The binder covered a mostly helical surface on a MarR-family DNA-binding transcriptional regulator from Succinivibrio. The patch was rich in lysines and included a short loop and an exposed tyrosine.

Target sequence: MKHCIVALSSTLHRFAREFLERQLKENGLKGIVPSHGDILASLYQKQTLTMQELAGRINRTKATTTVLVDKLEKLELVSRVKSEKDSRVYLVSLTEKGKSYEQLFNQIAENMNSRVMNNLTEDEANLLENLLTRAISGFNK

Starting nanobody (VHH), numbered sequentially rather than by an antibody scheme: QVQLQESGGGLVQAGGSLRLSCAVSGITFSDAIMYWYRQAPGKQRELVAIIFASGNTNYADSAKGRFTISRDNTKNTVYLQMDNLKPEDTAVYYCNAQEDDDNYWGQGTQVTVSS

Predicted complex (target, then binder):
Amino acid sequence: MKHCIVALSSTLHRFAREFLERQLKENGLKGIVPSHGDILASLYQKQTLTMQELAGRINRTKATTTVLVDKLEKLELVSRVKSEKDSRVYLVSLTEKGKSYEQLFNQIAENMNSRVMNNLTEDEANLLENLLTRAISGFNK
Amino acid sequence: QVQLQESGGGLVQAGGSLRLSCAVSGITFSDAIMYWYRQAPGKQRELVAIIFASGNTNYADSAKGRFTISRDNTKNTVYLQMDNLKPEDTAVYYCNAQEDDDNYWGQGTQVTVSS
């Protein structure tokens, strides 16, 4: 194969995931996987989201998203309540404890970004992101 | 068999300082996330400070700049240094240890700040 874009992207993603898992473990968050972090990141941007909105933001099924939210609720980082407007809809919100984790997750994200960008200039990073976006768009239908 | 024992509370004049300690046994302390909470009479218990297993910290707005959480993994102890104390800091202070899904609470230590 002349170009290794797909293989290199897969390798990068695997190392990034392993890095995130180590960062979480070092902070005492052994039961947390990167997908839990994606839910928290969504809630840091918008303090309350429906279960369906969360599933869409993290690109997972509603069933998988429910399992992830169940863990975060056990850790007391989020709470889940029925909407007053529509009792068929559950709203997921950060607890006080969940909000207090934002600084940690921001630091972990910055540590990841620094690791990825350590050998790239700003211009190279911007170009890489543009090129990857164009390559990804080749799979849109 | 998990035990959390707070100490260091007491009566202090406004502007004074106290250092709380919480000795922990029965868990792997170096892996635990440690918290200080407080509860004033007639109020809900509120988070004061967090120290993660890595040593990263976070503080409630009411504690920022005045309180410092720290840990000593060789002594299995978490500390809360409280400086420039105010009457509104009067509360029972609770140590809380989190090990994955499990939460353990101390009995609390009274802090009273007189004007």

Nothing was measured: all structures were predicted, and effects on binding were judged by computation.

The nanobody's CDR1 lay along target G28 to K30, its CDR2 reached from target E26 and N27 to S100, Y101 and L104, and its CDR3 faced target K71, K74 and K97. Each variant mutated the working design, the best binder so far, and was compared with it.

## Variant 1: N56D/D101E

In CDR2, N56 hydrogen-bonded to target N27 and touched L104; in CDR3, D101 formed a salt bridge with target K71 and touched K74. Carrying N56D/D101E, the binder was predicted to be far weaker. No reliable pose emerged. Aspartate lacks asparagine's donor group, a possible liability, but the longer glutamate could also have mattered.

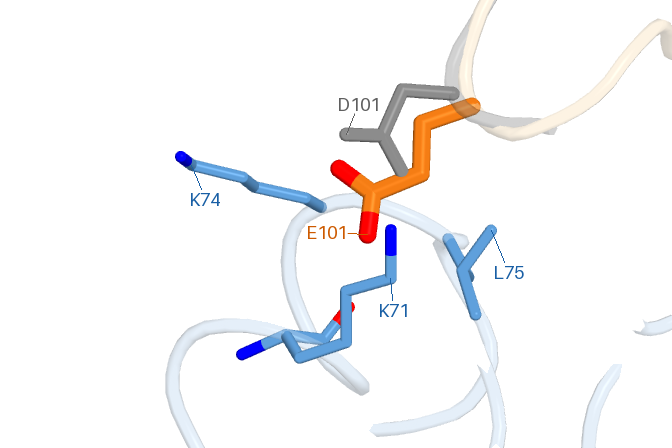
D101E overlaid on the earlier pose near target K71, K74 and L75, with the old side chain gray, the new orange and target residues blue. Throughout, dashed lines are the polar contacts of just the one model drawn; the text counts only contacts that most of the models share.

## Variant 2: I33W/S54G

I33 in CDR1 rested on target G28 and L29, while S54 in CDR2 hydrogen-bonded to target N27 and the E26 backbone. With I33W/S54G, the binder was expected to attach far less firmly. Its placement was uncertain. Tryptophan may have crowded the target loop, or glycine loosened CDR2.

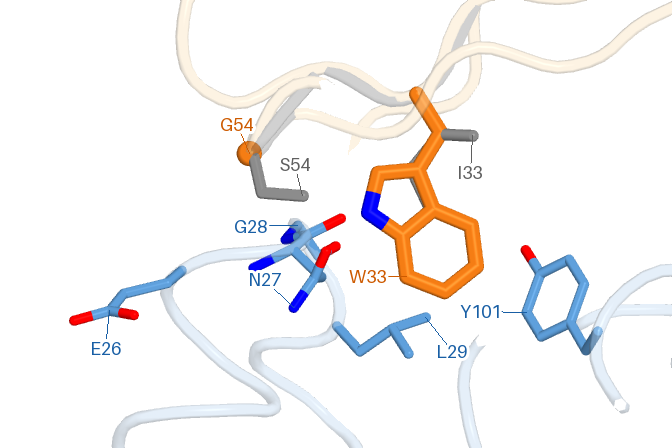
I33W/S54G overlaid on the earlier pose beside target E26 to L29 and Y101.

## Variant 3: T57H/N58T

In CDR2, T57 grazed target Q103, and N58 hydrogen-bonded to the target's S100 backbone. The predicted effect of T57H/N58T on binding was favorable, and this became the working design. The H57 backbone and T58 both bonded to Q103, T58 packed against S100, and binder Y35 gained a bond to target K97. Fuller polar contact along this helix probably helped.

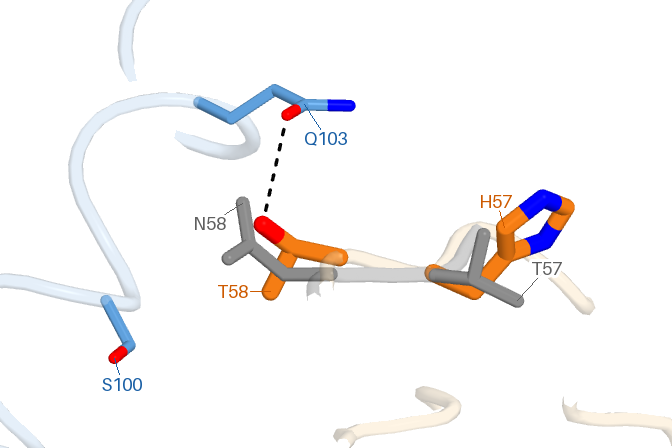
T57H/N58T with target S100 and Q103.

## Variant 4: I33V/A53P

I33 lay against target G28 and L29, and A53 in CDR2 shared a backbone hydrogen bond with target N27. The I33V/A53P binder was probably weaker, by prediction. The shorter valine only brushed the target, and proline, which has no backbone NH, touched N27 and G28 without that bond. Either loss could explain the result.

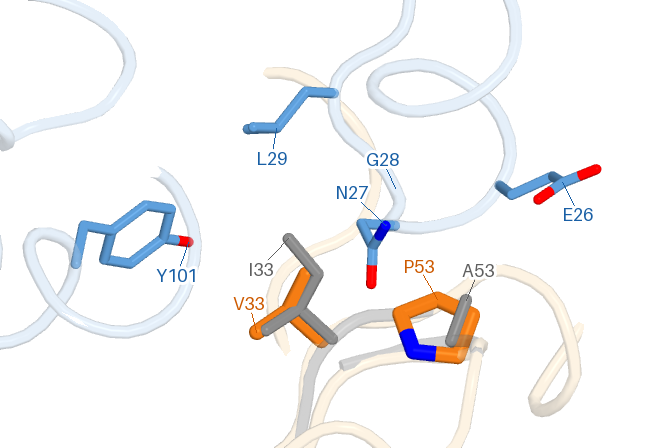
I33V/A53P against target E26 to L29 and Y101.

## Variant 5: Y35W/Q98E

Y35 in CDR1 hydrogen-bonded to target K97 and Y101, and Q98 in CDR3 also bonded to K97. Y35W/Q98E was predicted to loosen attachment greatly. No dependable pose was found. Glutamate might seem a natural partner for lysine, but any benefit was apparently outweighed by tryptophan's bulk or the loss of the amide.

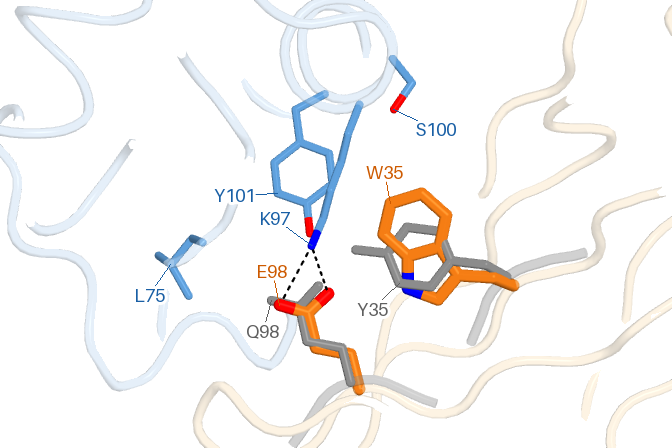
Y35W/Q98E near target L75, K97, S100 and Y101.

## Variant 6: Y35L/I50T

Y35 bonded to target K97 and Y101, and I50 in CDR2 packed against Y101. The computed effect of Y35L/I50T was favorable, making it the working design. L35 still lay against K97, T50 only skimmed target S100 and Y101, and binder Q98 settled against target L75. With several hydrogen bonds lost, the contacts did not explain the gain.

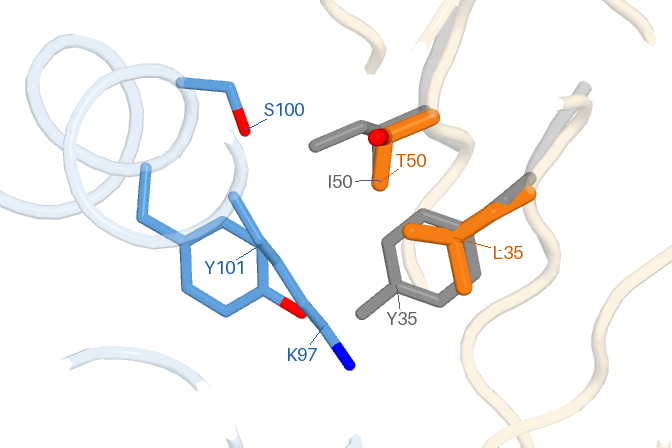
Y35L/I50T with target K97, S100 and Y101.

## Variant 7: Q98R/D101G

Q98 touched target L75 and bonded to K97, while D101 paired with target K71. Carrying Q98R/D101G, the nanobody was modelled as a much weaker binder. It had no convincing pose. Adding a positive charge and removing a negative one plausibly suited this lysine-rich face poorly.

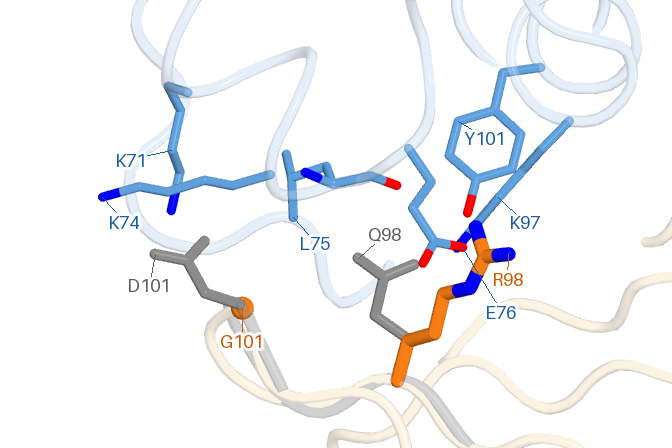
Q98R/D101G overlaid on the earlier pose near target K71, K74, L75 and K97.

## Variant 8: I33Y/D101V

I33 contacted target G28, L29 and Y101, and D101 lay against target K71 and K74. With I33Y/D101V, attachment was expected to be less firm. Both new side chains kept those neighbors, but the K71 salt bridge vanished and framework L47 lost its backbone bond to target E96. The larger tyrosine may have shifted the binder.

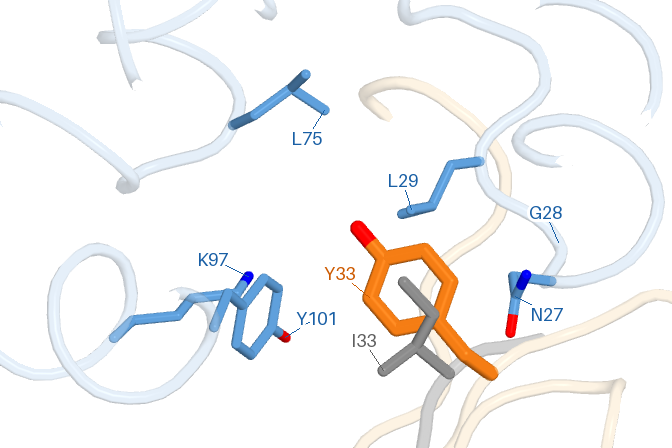
I33Y among target N27 to L29, L75, K97 and Y101.

## Variant 9: D31S/Q98L

D31 in CDR1 formed a salt bridge with target K30, and Q98 bonded to target K97. The predicted effect of D31S/Q98L was strongly unfavorable. The complex could not be modelled with confidence. Leucine cannot hydrogen-bond to lysine, a possible cause, though the loss of the acid was not tested separately.

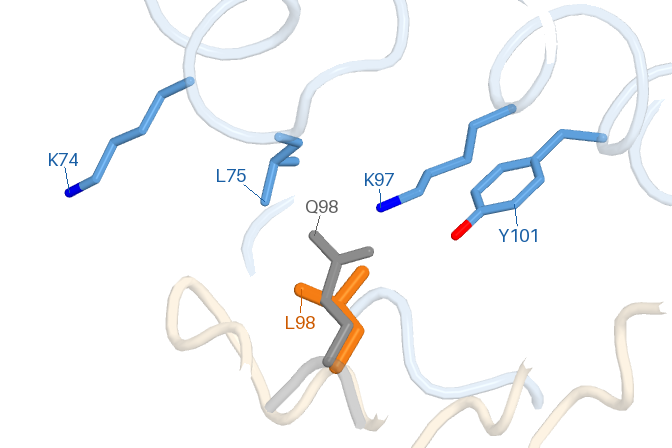
Q98L near target K74, L75, K97 and Y101.

## Variant 10: D31S/F52L

D31 paired with target K30, while F52 in CDR2 packed against target N27, Y101 and L104. The D31S/F52L binder was predicted to be much weaker. S31 made a backbone bond to target G28 instead, L52 reached only L104, and binder I33 left the target loop. An aromatic ring was probably needed to span loop and helix.

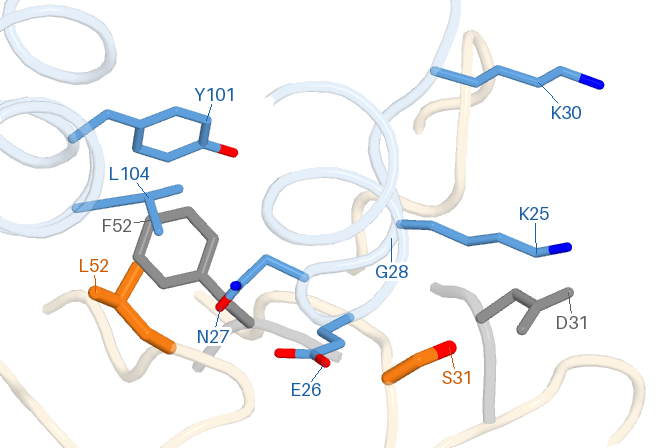
D31S/F52L with target N27, G28, K30, Y101 and L104.

## Variant 11: N56E/N103W

N56 bonded to target N27, and N103 in CDR3 lightly touched target K74, E76 and K97. Carrying N56E/N103W, the binder was expected to hold far less firmly. No trustworthy pose resulted. An acid at position 56 had again accompanied a large decline, although tryptophan may also have fitted poorly among charged residues.

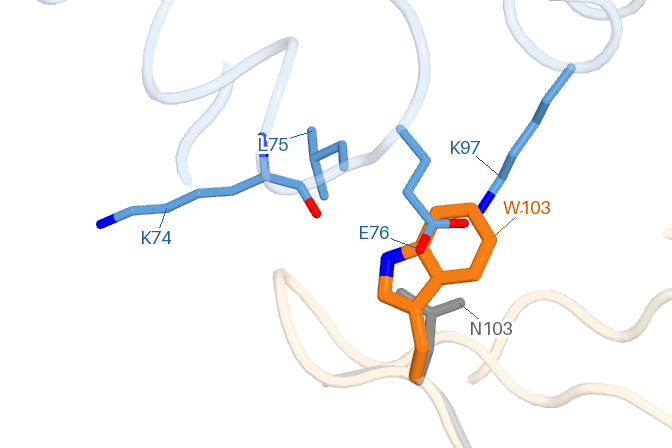
N103W overlaid on the earlier pose near target K74, L75, E76 and K97.

## Variant 12: F52D/Q98D

F52 spanned target N27, Y101 and L104, and Q98 contacted target L75 and K97. The computed effect of F52D/Q98D was highly unfavorable. The binding mode was unresolved. Aspartate would put a charge on the ring's largely nonpolar seat, and at position 98 it might be too short.

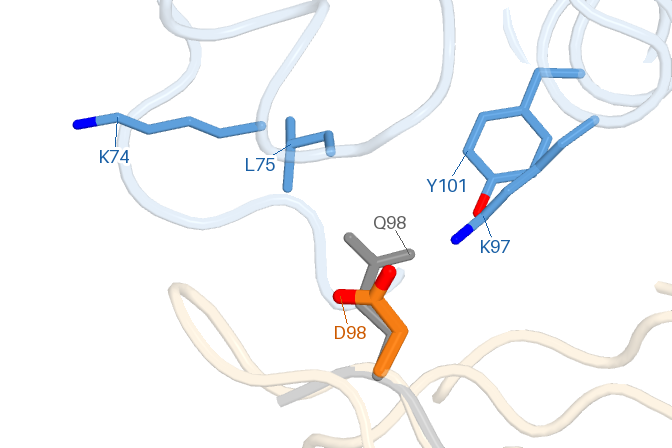
Q98D overlaid on the earlier pose near target K74, L75, K97 and Y101.

## Variant 13: A53T/T58N

A53 bonded through its backbone to target N27, while T58 now only brushed target S100 and Q103. With A53T/T58N, predicted binding strength was about the same, and the working design stayed. T53 bonded to the target backbone from E26 to G28, and N58 to that of S100. These bonds may merely have replaced bonds to water.

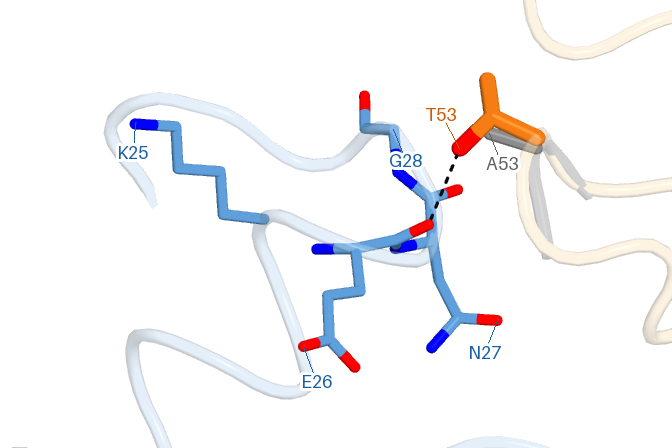
A53T beside target K25 to G28.

## Variant 14: L35Y/T58S

L35 rested on target K97, and T58 made slight contact with target S100 and Q103. The L35Y/T58S binder was predicted to attach more firmly and became the working design. Y35 packed against K97 and target Y101, bonding to the latter. Both S58 and binder T50 bonded to S100, and binder N103 to K97. This polar network probably accounted for the gain.

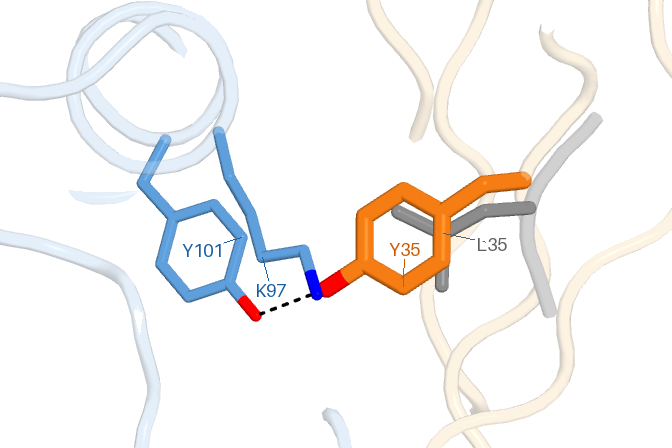
L35Y with target K97 and Y101.

## Variant 15: T50D/F52H

T50 hydrogen-bonded to target S100, and F52 lay against target N27, Y101 and L104. The modelled effect of T50D/F52H was severely unfavorable. No credible pose was obtained. Histidine may have been too polar a ring, or the aspartate too costly to bury.

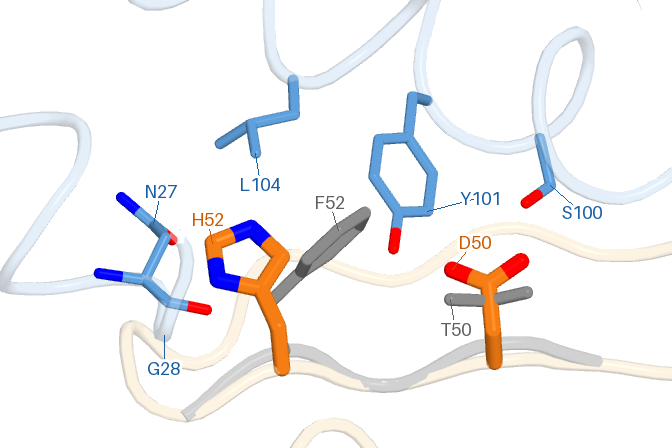
T50D/F52H overlaid on the earlier pose near target N27, S100, Y101 and L104.

## Variant 16: Y35L/T50S

Y35 engaged target K97 and Y101, and T50 bonded to target S100. Carrying Y35L/T50S, the binder was predicted to be far weaker. L35 kept only K97, and S50 scarcely reached S100. Since leucine had served in variant 6, the cause probably involved serine or the changed surroundings.

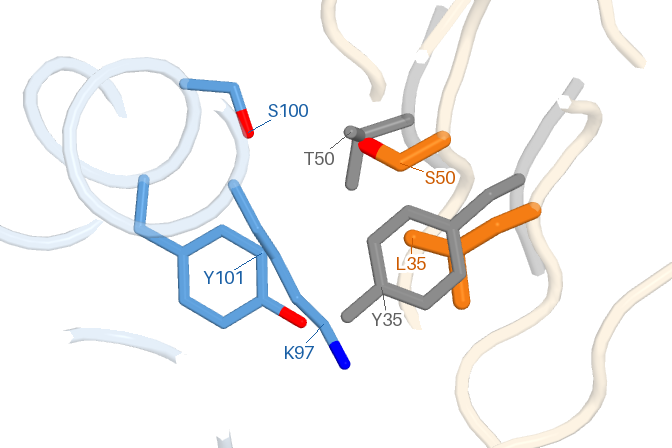
Y35L/T50S with target K97, S100 and Y101.

## Variant 17: I33Q/T50S

I33 packed against target G28 and L29, and T50 bonded to target S100. With I33Q/T50S, much looser attachment was expected. Q33 bonded to the G28 backbone and S50 kept its bond, but binder F52 lost target N27 and binder S54 lost its bond to target E26. Reduced nonpolar bulk at either mutated position may have unsettled CDR2.

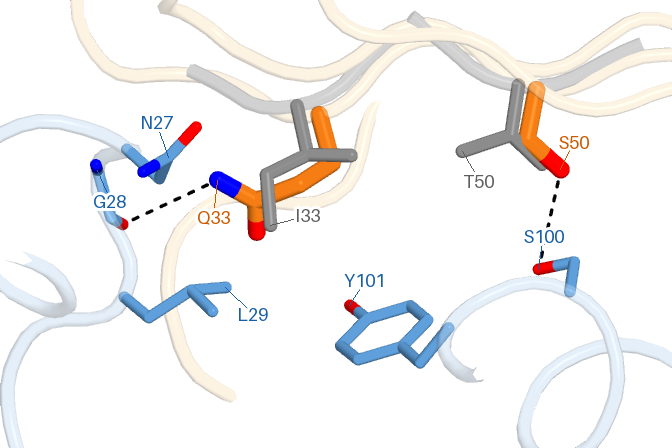
I33Q/T50S near target N27 to L29, S100 and Y101.

## Variant 18: D31N/D101S

D31 and D101 formed salt bridges with target K30 and K71, respectively. The predicted effect of D31N/D101S was roughly neutral, and the working design was retained. N31 grazed target G28 and S101 touched target K74, while binder N96 and N103 gained bonds to target K97 and E76. The lost bridges were apparently modest contributors, or were compensated.

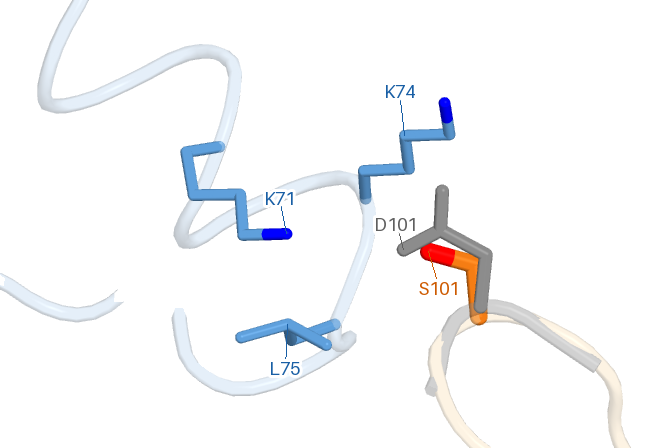
D101S near target K71, K74 and L75.

## What the target asked of a binder

The best design was variant 14, which carried I50T/T57H/N58S relative to the start. It had a confidently modelled interface and was predicted to bind far better.

Final sequence: QVQLQESGGGLVQAGGSLRLSCAVSGITFSDAIMYWYRQAPGKQRELVATIFASGNHSYADSAKGRFTISRDNTKNTVYLQMDNLKPEDTAVYYCNAQEDDDNYWGQGTQVTVSS

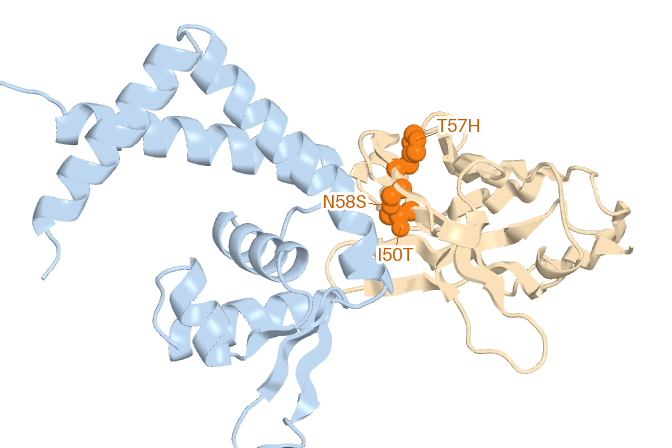
The final complex, with the target pale blue, the binder pale orange and the side chains that differ from the start as orange spheres.

Because mutations came in pairs, preferences at single positions remained inferences. The predictions favored binder F52 between target N27, Y101 and L104, a medium-sized nonpolar I33 on target G28 and L29, and neutral amides at N56 and Q98 facing target N27 and K97. Every variant altering one of these fared worse.

They also favored Y35 against target K97 and Y101, with the small hydroxyl side chains of T50 and S58 bonding to target S100, and CDR2 backbone bonds to target E26 and N27. H57 was retained without a clear final contact. The acids at binder positions 31 and 101 seemed replaceable by small polar residues, while D100, paired with target K71, went untested.

The predictions argued against acids at binder positions 50, 52, 56 and 98, despite the target's many lysines. Tryptophan at 33, 35 or 103, serine at 50 and proline at 53 likewise appeared only in variants expected to bind more weakly.